The target is a protein adenylyltransferase from Methanomicrobia.

Target sequence: MDVLAIVKKNKTFLKERFGVKKIGVFGSMVRGEANEESDVDVLVEFENTKKSFDNFMELSFFLEDLFAKKVDLITTSGLDKYVRPYVEREVVWCEK

Starting binder sequence: PSEAEEYFSMVRRWLRENKGEGAVETFNRLLRRADSELQALRRGLRVIYLLVDLLPEDEELKRAKRAFDEYFASR

Predicted structure:
Amino acid sequence: MDVLAIVKKNKTFLKERFGVKKIGVFGSMVRGEANEESDVDVLVEFENTKKSFDNFMELSFFLEDLFAKKVDLITTSGLDKYVRPYVEREVVWCEK
Amino acid sequence: PSEAEEYFSMVRRWLRENKGEGAVETFNRLLRRADSELQALRRGLRVIYLLVDLLPEDEELKRAKRAFDEYFASR
Repeated sequence: MDVLAIVKKNKTFLKERFGVKKIGVFGSMVRGEANEESDVDVLVEFENTKKSFDNFMELSFFLEDLFAKKVDLITTSGLDKYVRPYVEREVVWCEK
Repeated sequence: PSEAEEYFSMVRRWLRENKGEGAVETFNRLLRRADSELQALRRGLRVIYLLVDLLPEDEELKRAKRAFDEYFASR
């Protein structure tokens, strides 16, 4: 499964429905270490007015259904300062 | 174990007071979809990260986040 290709295919819907400004994948999926049990680690940046608990939760469930895999979702602004450089170094952003 | 449940209770309490019981049920659903305790802990942490970002002045949420960060740093 190519999760980046799936995200790219849905990018307009993600922006329109959830206010997704930027979305990327990191962790084992991009390091080539993933297996069938691996979560999909997703980094998202919401438009300022769309960052909310409800929107975060709904996006999490949507991506899990879309990928048919568990998703570990985190916002760019929610990254801890000690882990941020490691995540940002490896994340593959879905650009169009 | 008891540390994880304590922090989940803190998140539920915050959600109940600030968003209502619907938000608590949504949080519970996220945790129930996890297939291990570690996965549930990571999911809870992601919600805490979000809440701290939304409410940087809340000291209880900040303490919860720090405790989770230390737990995962030891793993």

Every structure and binding effect described here is computed, not measured.

## Step 1: D53P

The first parent is the starting design. In its helix 3, Asp53 rests against target Lys51 and Ser77, forming a salt bridge with the lysine and a hydrogen bond with the serine. The D53P variant's predicted affinity sinks far below the parent's.

Proline only grazes Ser77. Binder Leu54 also loses target Lys51 and Ser52, and binder Arg42 loses its salt bridge to target Asp72. Besides removing the polar contacts, proline probably distorts the helix.

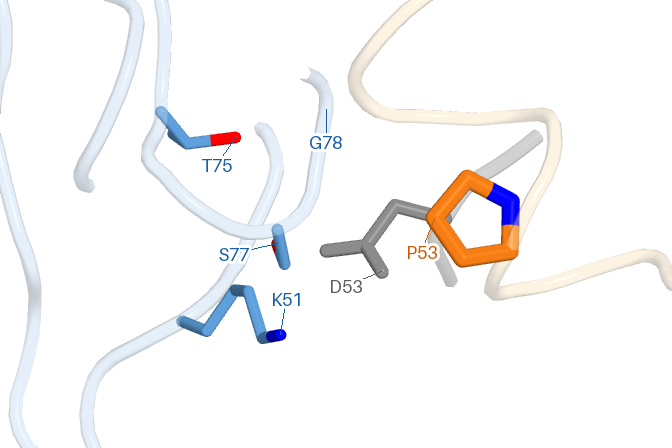
D53P beside target Lys51, Thr75, Ser77 and Gly78, with the old side chain gray, the new one orange and target residues blue. Only one of the repeated predictions is pictured each time, with dashes for its possible hydrogen bonds; the text goes by what most predictions agree on, which may be fewer bonds.

## Step 2: R46H

Arg46, in binder helix 3, lies along the target strand at Asp72, Leu73 and Ile74 and forms a salt bridge with Asp72. R46H appears inconsequential for predicted binding, so the parent stays.

Histidine keeps only the Ile74 contact. This suggests that arginine's reach and charge bring little net benefit here.

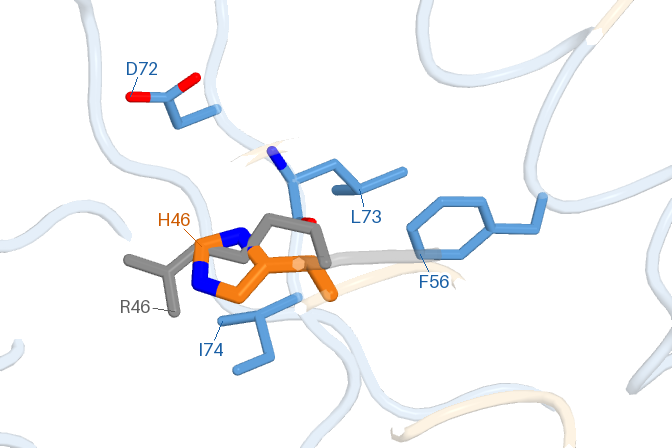
R46H with target Phe56, Asp72, Leu73 and Ile74.

## Step 3: D35L

Asp35 sits in a binder loop and just brushes target Lys70. If we introduce D35L, what we expect to see is much looser binding.

The variant cannot be placed reliably on the target, so its contacts are unknown. With so little direct contact to lose, the cause may lie in the loop itself: aspartate suits turn conformations that leucine adopts less readily.

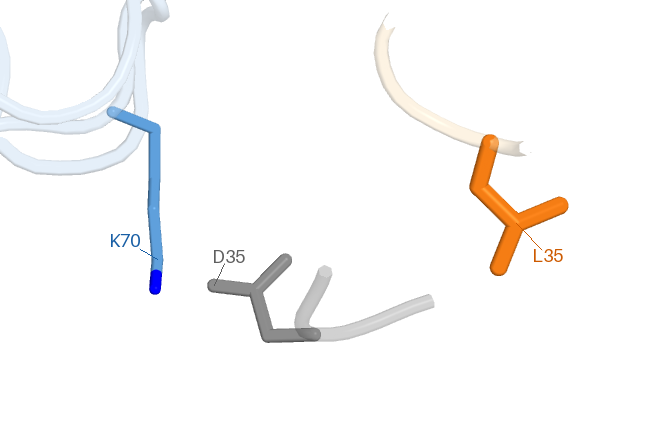
D35L laid onto the parent's pose, near target Lys70.

## Step 4: R29I

Arg29, in binder helix 2, leans on target Phe61. With R29I, the modelled affinity of the binder for the target stays about where it was, and the mutation is not kept.

Isoleucine meets the same ring. The contact probably needs only hydrocarbon surface, which either isoleucine or the stem of arginine can supply.

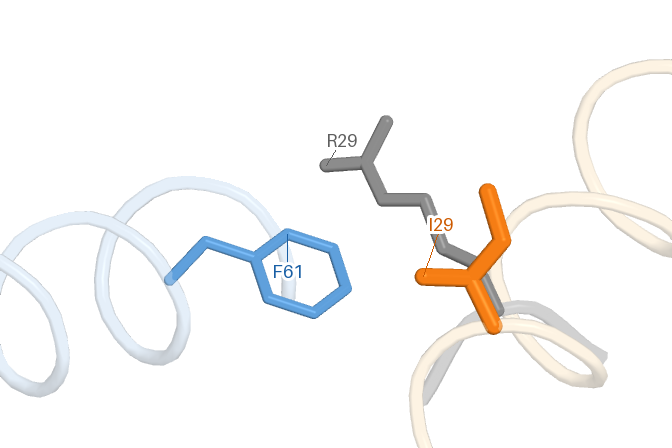
R29I next to target Phe61.

## Step 5: L54Q

Leu54, at the end of binder helix 3, sits against the target loop residues Lys51 and Ser52. The L54Q variant's computed affinity drops far below that of the parent.

Glutamine still touches Ser52 and adds a hydrogen bond to the backbone of Lys51. That bond presumably fails to repay the loss of leucine's nonpolar packing and the cost of stripping water from an amide.

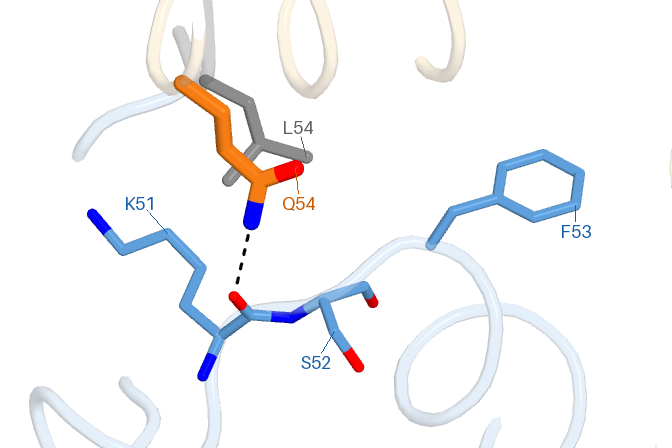
L54Q with target Lys51, Ser52 and Phe53.

## Step 6: K65A

Lys65 reaches from binder helix 4 to form a salt bridge with target Asp80. In the prediction, K65A appears to make little difference to binding, and the parent keeps its lysine.

Alanine has no lasting contact with the target. The bridge is probably worth little, as is common when water competes for both charges.

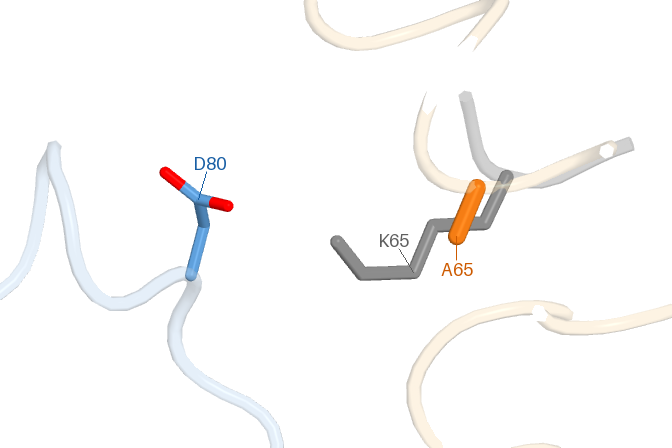
K65A and target Asp80.

## Step 7: F27V

Phe27, in binder helix 2, makes only glancing contact with target Phe53 and Met57. If we introduce F27V, the prediction is far weaker binding.

No dependable bound structure emerges. The ring may mainly support the binder's own core, holding helix 2 in position. Valine, smaller and less suited to a helix, would do that job poorly.

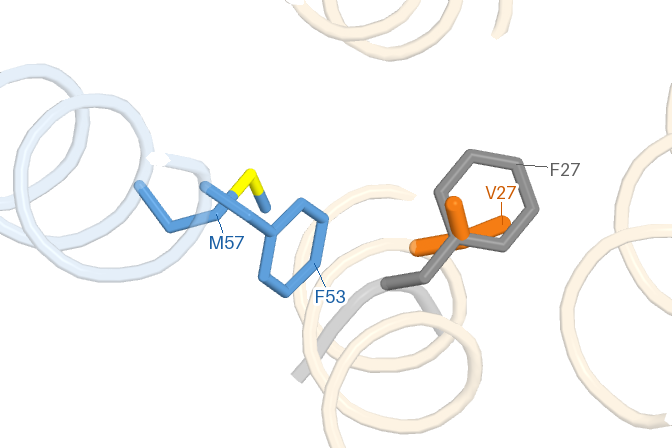
F27V superimposed on the parent's pose, with target Phe53 and Met57.

## Step 8: D35G

This mutation returns to the binder's loop residue Asp35, which only skims target Lys70. With D35G, the predicted affinity of the binder for the target rises, and the variant becomes the parent.

Glycine has equally little contact with Lys70, and the changes come elsewhere. Binder Gln39 now nestles against target Asp39 and binder Arg43 hydrogen-bonds to the backbone of target Val71, while binder Lys19 loses its salt bridge to target Asp54. The loop may prefer a backbone shape that is easy for glycine, tolerable for aspartate and costly for leucine. Relaxing it could help helix 3 settle on the target.

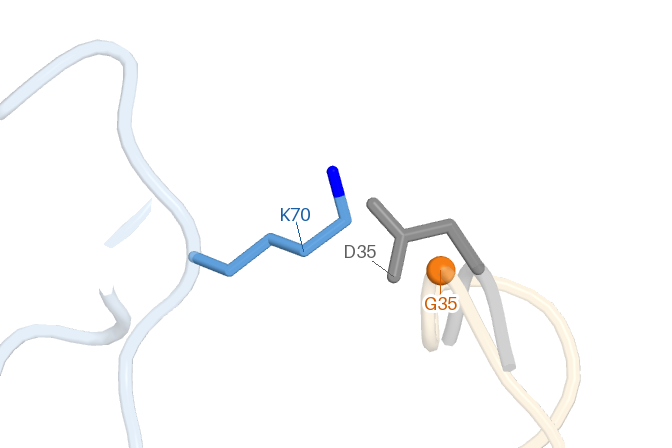
D35G near target Lys70.

## Step 9: L15K

Leu15, in binder helix 1, is one of several side chains gathered around target Phe53. The L15K variant's affinity is predicted to fall far below that of the new parent.

The modelling finds no trustworthy placement for this binder. Lysine likely brings an unpaired charge into the nonpolar pocket that receives Phe53, and may also unsettle the binder's fold.

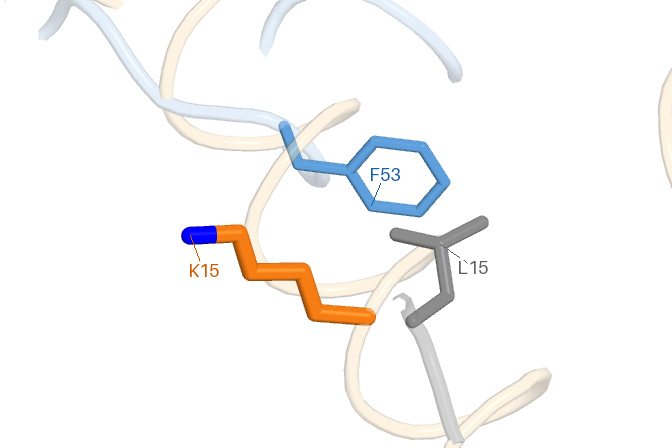
L15K laid onto the parent's pose, beside target Phe53.

## Step 10: R46H with Gly35

R46H is now made in the parent carrying Gly35, where binder Arg46 still runs along target Asp72, Leu73 and Ile74 and pairs with the charge of Asp72. Here the mutation appears beneficial to predicted binding, and the parent becomes D35G/R46H.

Histidine touches Ile74 as in step 2, but now also hydrogen-bonds to Asp72. Binder Leu51 gains contact with target Phe53, while binder Asp53 loses its packing against target Lys51. The glycine loop may position helix 3 so that the shorter side chain can reach Asp72. A mutation that is neutral in one parent can thus be worth repeating in another.

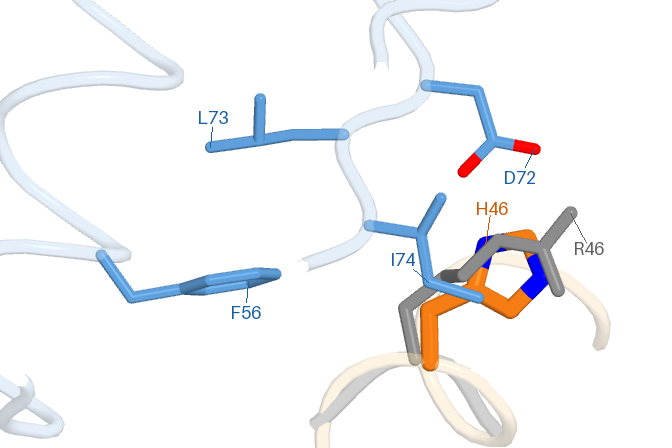
R46H alongside target Phe56, Asp72, Leu73 and Ile74.

## Step 11: L50F

In this parent, Leu50 of helix 3 contacts target Lys51 and Phe56. If we introduce L50F, what we expect is roughly steady binding, so leucine stays.

Phenylalanine keeps both partners and also reaches target Phe46, Ser52 and Thr75. However, binder Val47, Tyr49 and Leu54 lose their respective contacts with target Phe53, Gly78 and Ser52. The larger ring seems to gain its packing at its neighbors' expense.

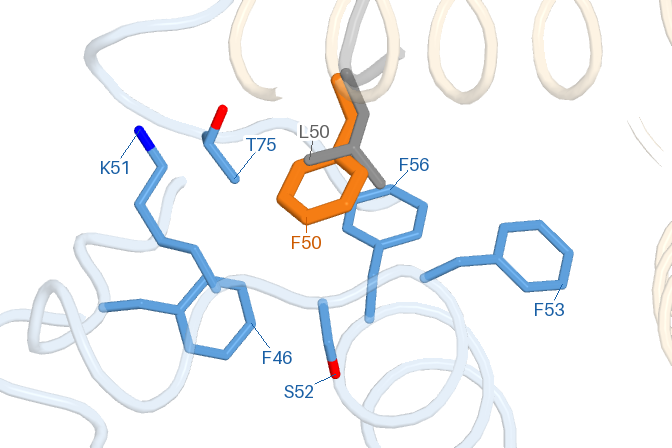
L50F among target Phe46, Lys51, Ser52, Phe53, Phe56 and Thr75.

## Step 12: A23V

Ala23, in binder helix 2, sets its methyl group against target Phe53. With A23V, the binder's computed affinity for the target falls steeply.

Valine still touches Phe53, but binder Lys19 no longer does, and binder Arg33 loses its packing against target Glu64. There is probably room for only a very small side chain, so that a branched one wedges the two surfaces apart.

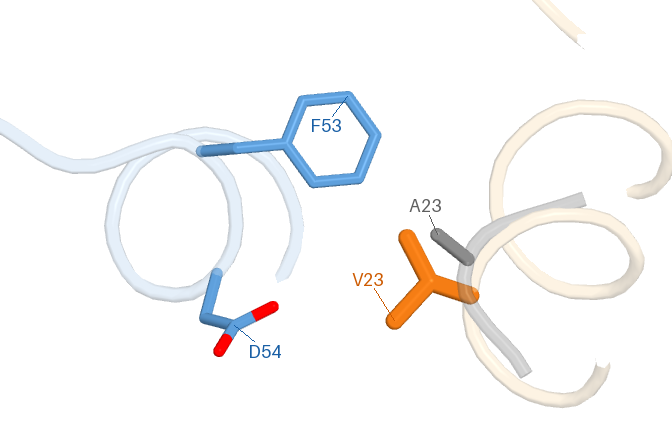
A23V with target Phe53 and Asp54.

## Step 13: G35W

Gly35, in the binder loop, has only marginal contact with target Lys70. The G35W variant's predicted affinity sinks far below the parent's.

As with leucine at this position, the bound arrangement is too uncertain to read contacts from. Both results fit a turn that favors glycine's backbone freedom and accommodates large hydrophobic residues poorly.

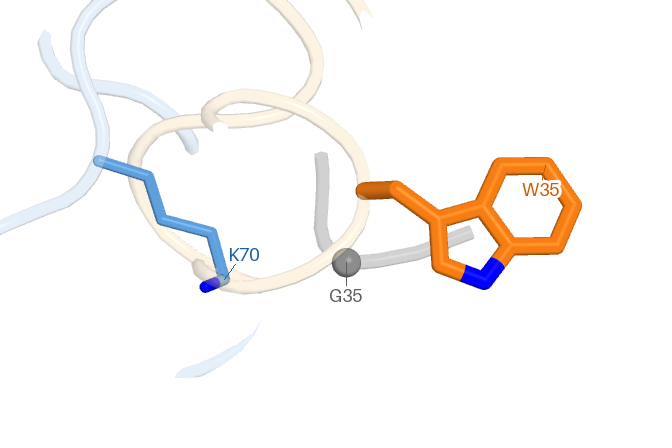
G35W overlaid on the parent's pose, near target Lys70.

## Step 14: L55H

Leu55 lies in the loop after binder helix 3 and makes no persistent contact with the target. L55H appears beneficial to modelled binding, making D35G/R46H/L55H the parent.

Histidine does not engage the target either, so the contacts do not explain the gain. An effect on the loop or the end of the helix is possible, but speculative.

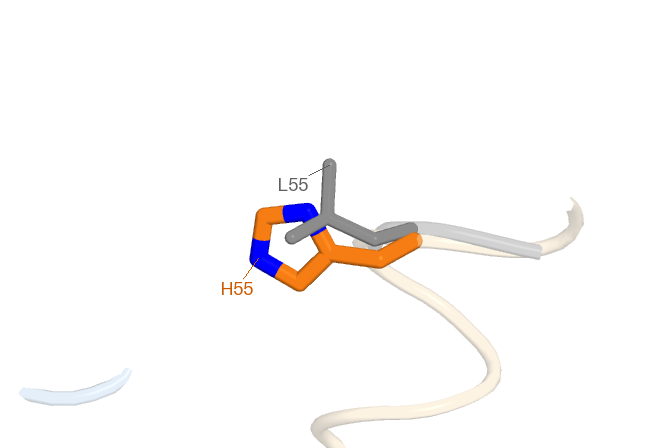
L55H, with no target residue close enough to be drawn.

## Step 15: L30F

Leu30, in binder helix 2, lies against Met57 and Phe61 on the target helix. If we introduce L30F, the predicted result is looser binding.

Phenylalanine retains both contacts and adds target Ser60. Meanwhile, binder His46 trades its hydrogen bond with target Asp72 for one to the backbone of Leu73, and binder Gln39 loses its packing with target Asp39. The extra bulk probably nudges the binder into a less favorable position.

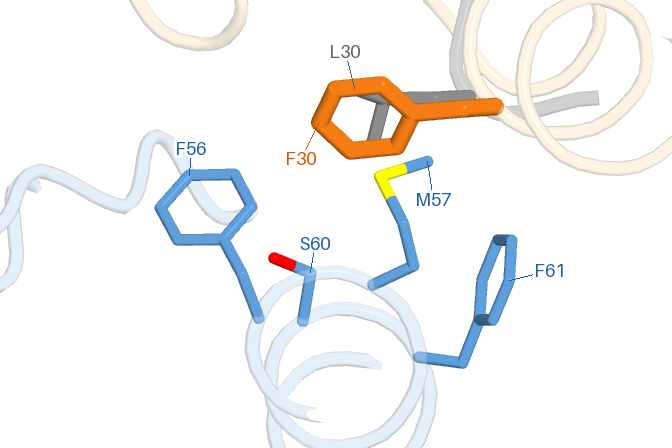
L30F with target Phe56, Met57, Ser60 and Phe61.

## Step 16: K19M

Lys19, in binder helix 1, flanks target Phe53. With K19M, the expected affinity stays about where it was, and the parent is unchanged.

Methionine covers the same ring. Lysine's salt bridge to target Asp54 is already gone in this parent, so its aliphatic chain is likely what matters, and methionine offers a similar one.

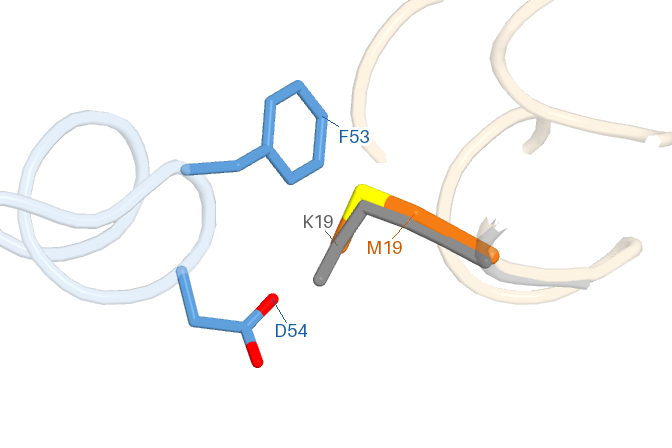
K19M beside target Phe53 and Asp54.

## Step 17: L30T

Binder Leu30, still resting on target Met57 and Phe61, is exchanged for a smaller, more polar residue. The L30T variant's predicted affinity stays roughly level with the parent's, and the mutation is not carried forward.

Threonine keeps both contacts, and binder Thr26 picks up one with target Phe53. Taken with L30F, this suggests that the site accepts a smaller side chain more easily than a larger one.

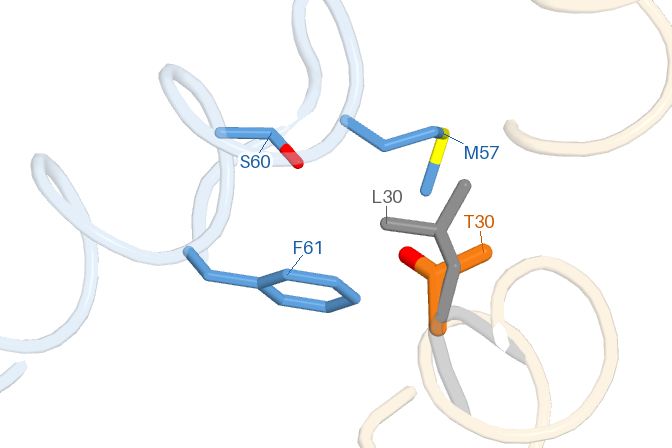
L30T with target Met57, Ser60 and Phe61.

## The resulting design

The best design in the series is D35G/R46H/L55H. It is predicted to bind far better than the starting design, and its interface is modelled with confidence.

Final binder sequence: PSEAEEYFSMVRRWLRENKGEGAVETFNRLLRRAGSELQALRRGLHVIYLLVDLHPEDEELKRAKRAFDEYFASR

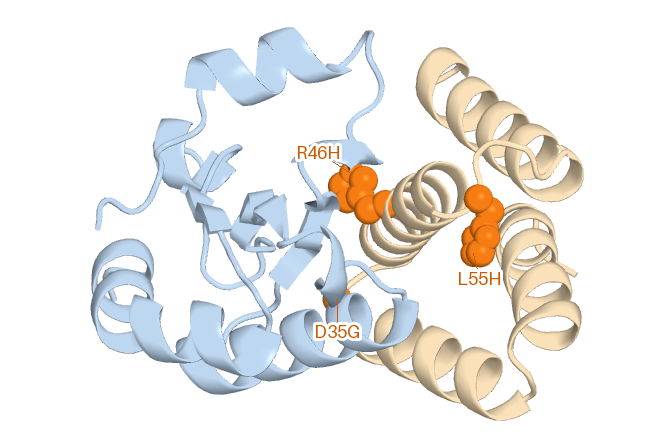
The final complex, with the target pale blue, the binder pale orange and the side chains changed by D35G/R46H/L55H as orange spheres.

## What this target wants from a binder

The predictions favor a close nonpolar fit around the target helix bearing Phe53, Phe56, Met57 and Phe61. Binder Leu15, Lys19, Ala23, Val47 and Leu51 surround Phe53, Leu50 meets Phe56, and Thr26, Arg29 and Leu30 cover the patch formed by Met57 and Phe61. Binder position 15 is best kept hydrophobic, 23 very small and 30 no larger than leucine. Positions 19 and 29 seem to need hydrocarbon surface more than charge, and 50 accepts leucine or phenylalanine.

Around that patch, the favored design holds target Lys51, Ser52 and Ser77 through binder Asp53 and a nonpolar Leu54. It engages the target strand from Val71 to Ile74 through Arg42, Arg43 and His46, with histidine preferred once Gly35 is present. Binder Arg33 and Arg43 complement the target's acidic Glu64 and Asp65 patch, though neither arginine is varied here. The salt bridge to target Asp80 looks dispensable.

Among binder residues with little or no target contact, the predictions favor Phe27, Gly35 and His55. They argue against proline at binder position 53, a charge at 15, a polar replacement for Leu54, a smaller residue at 27, added bulk at 23 or 30, and large hydrophobic residues at 35.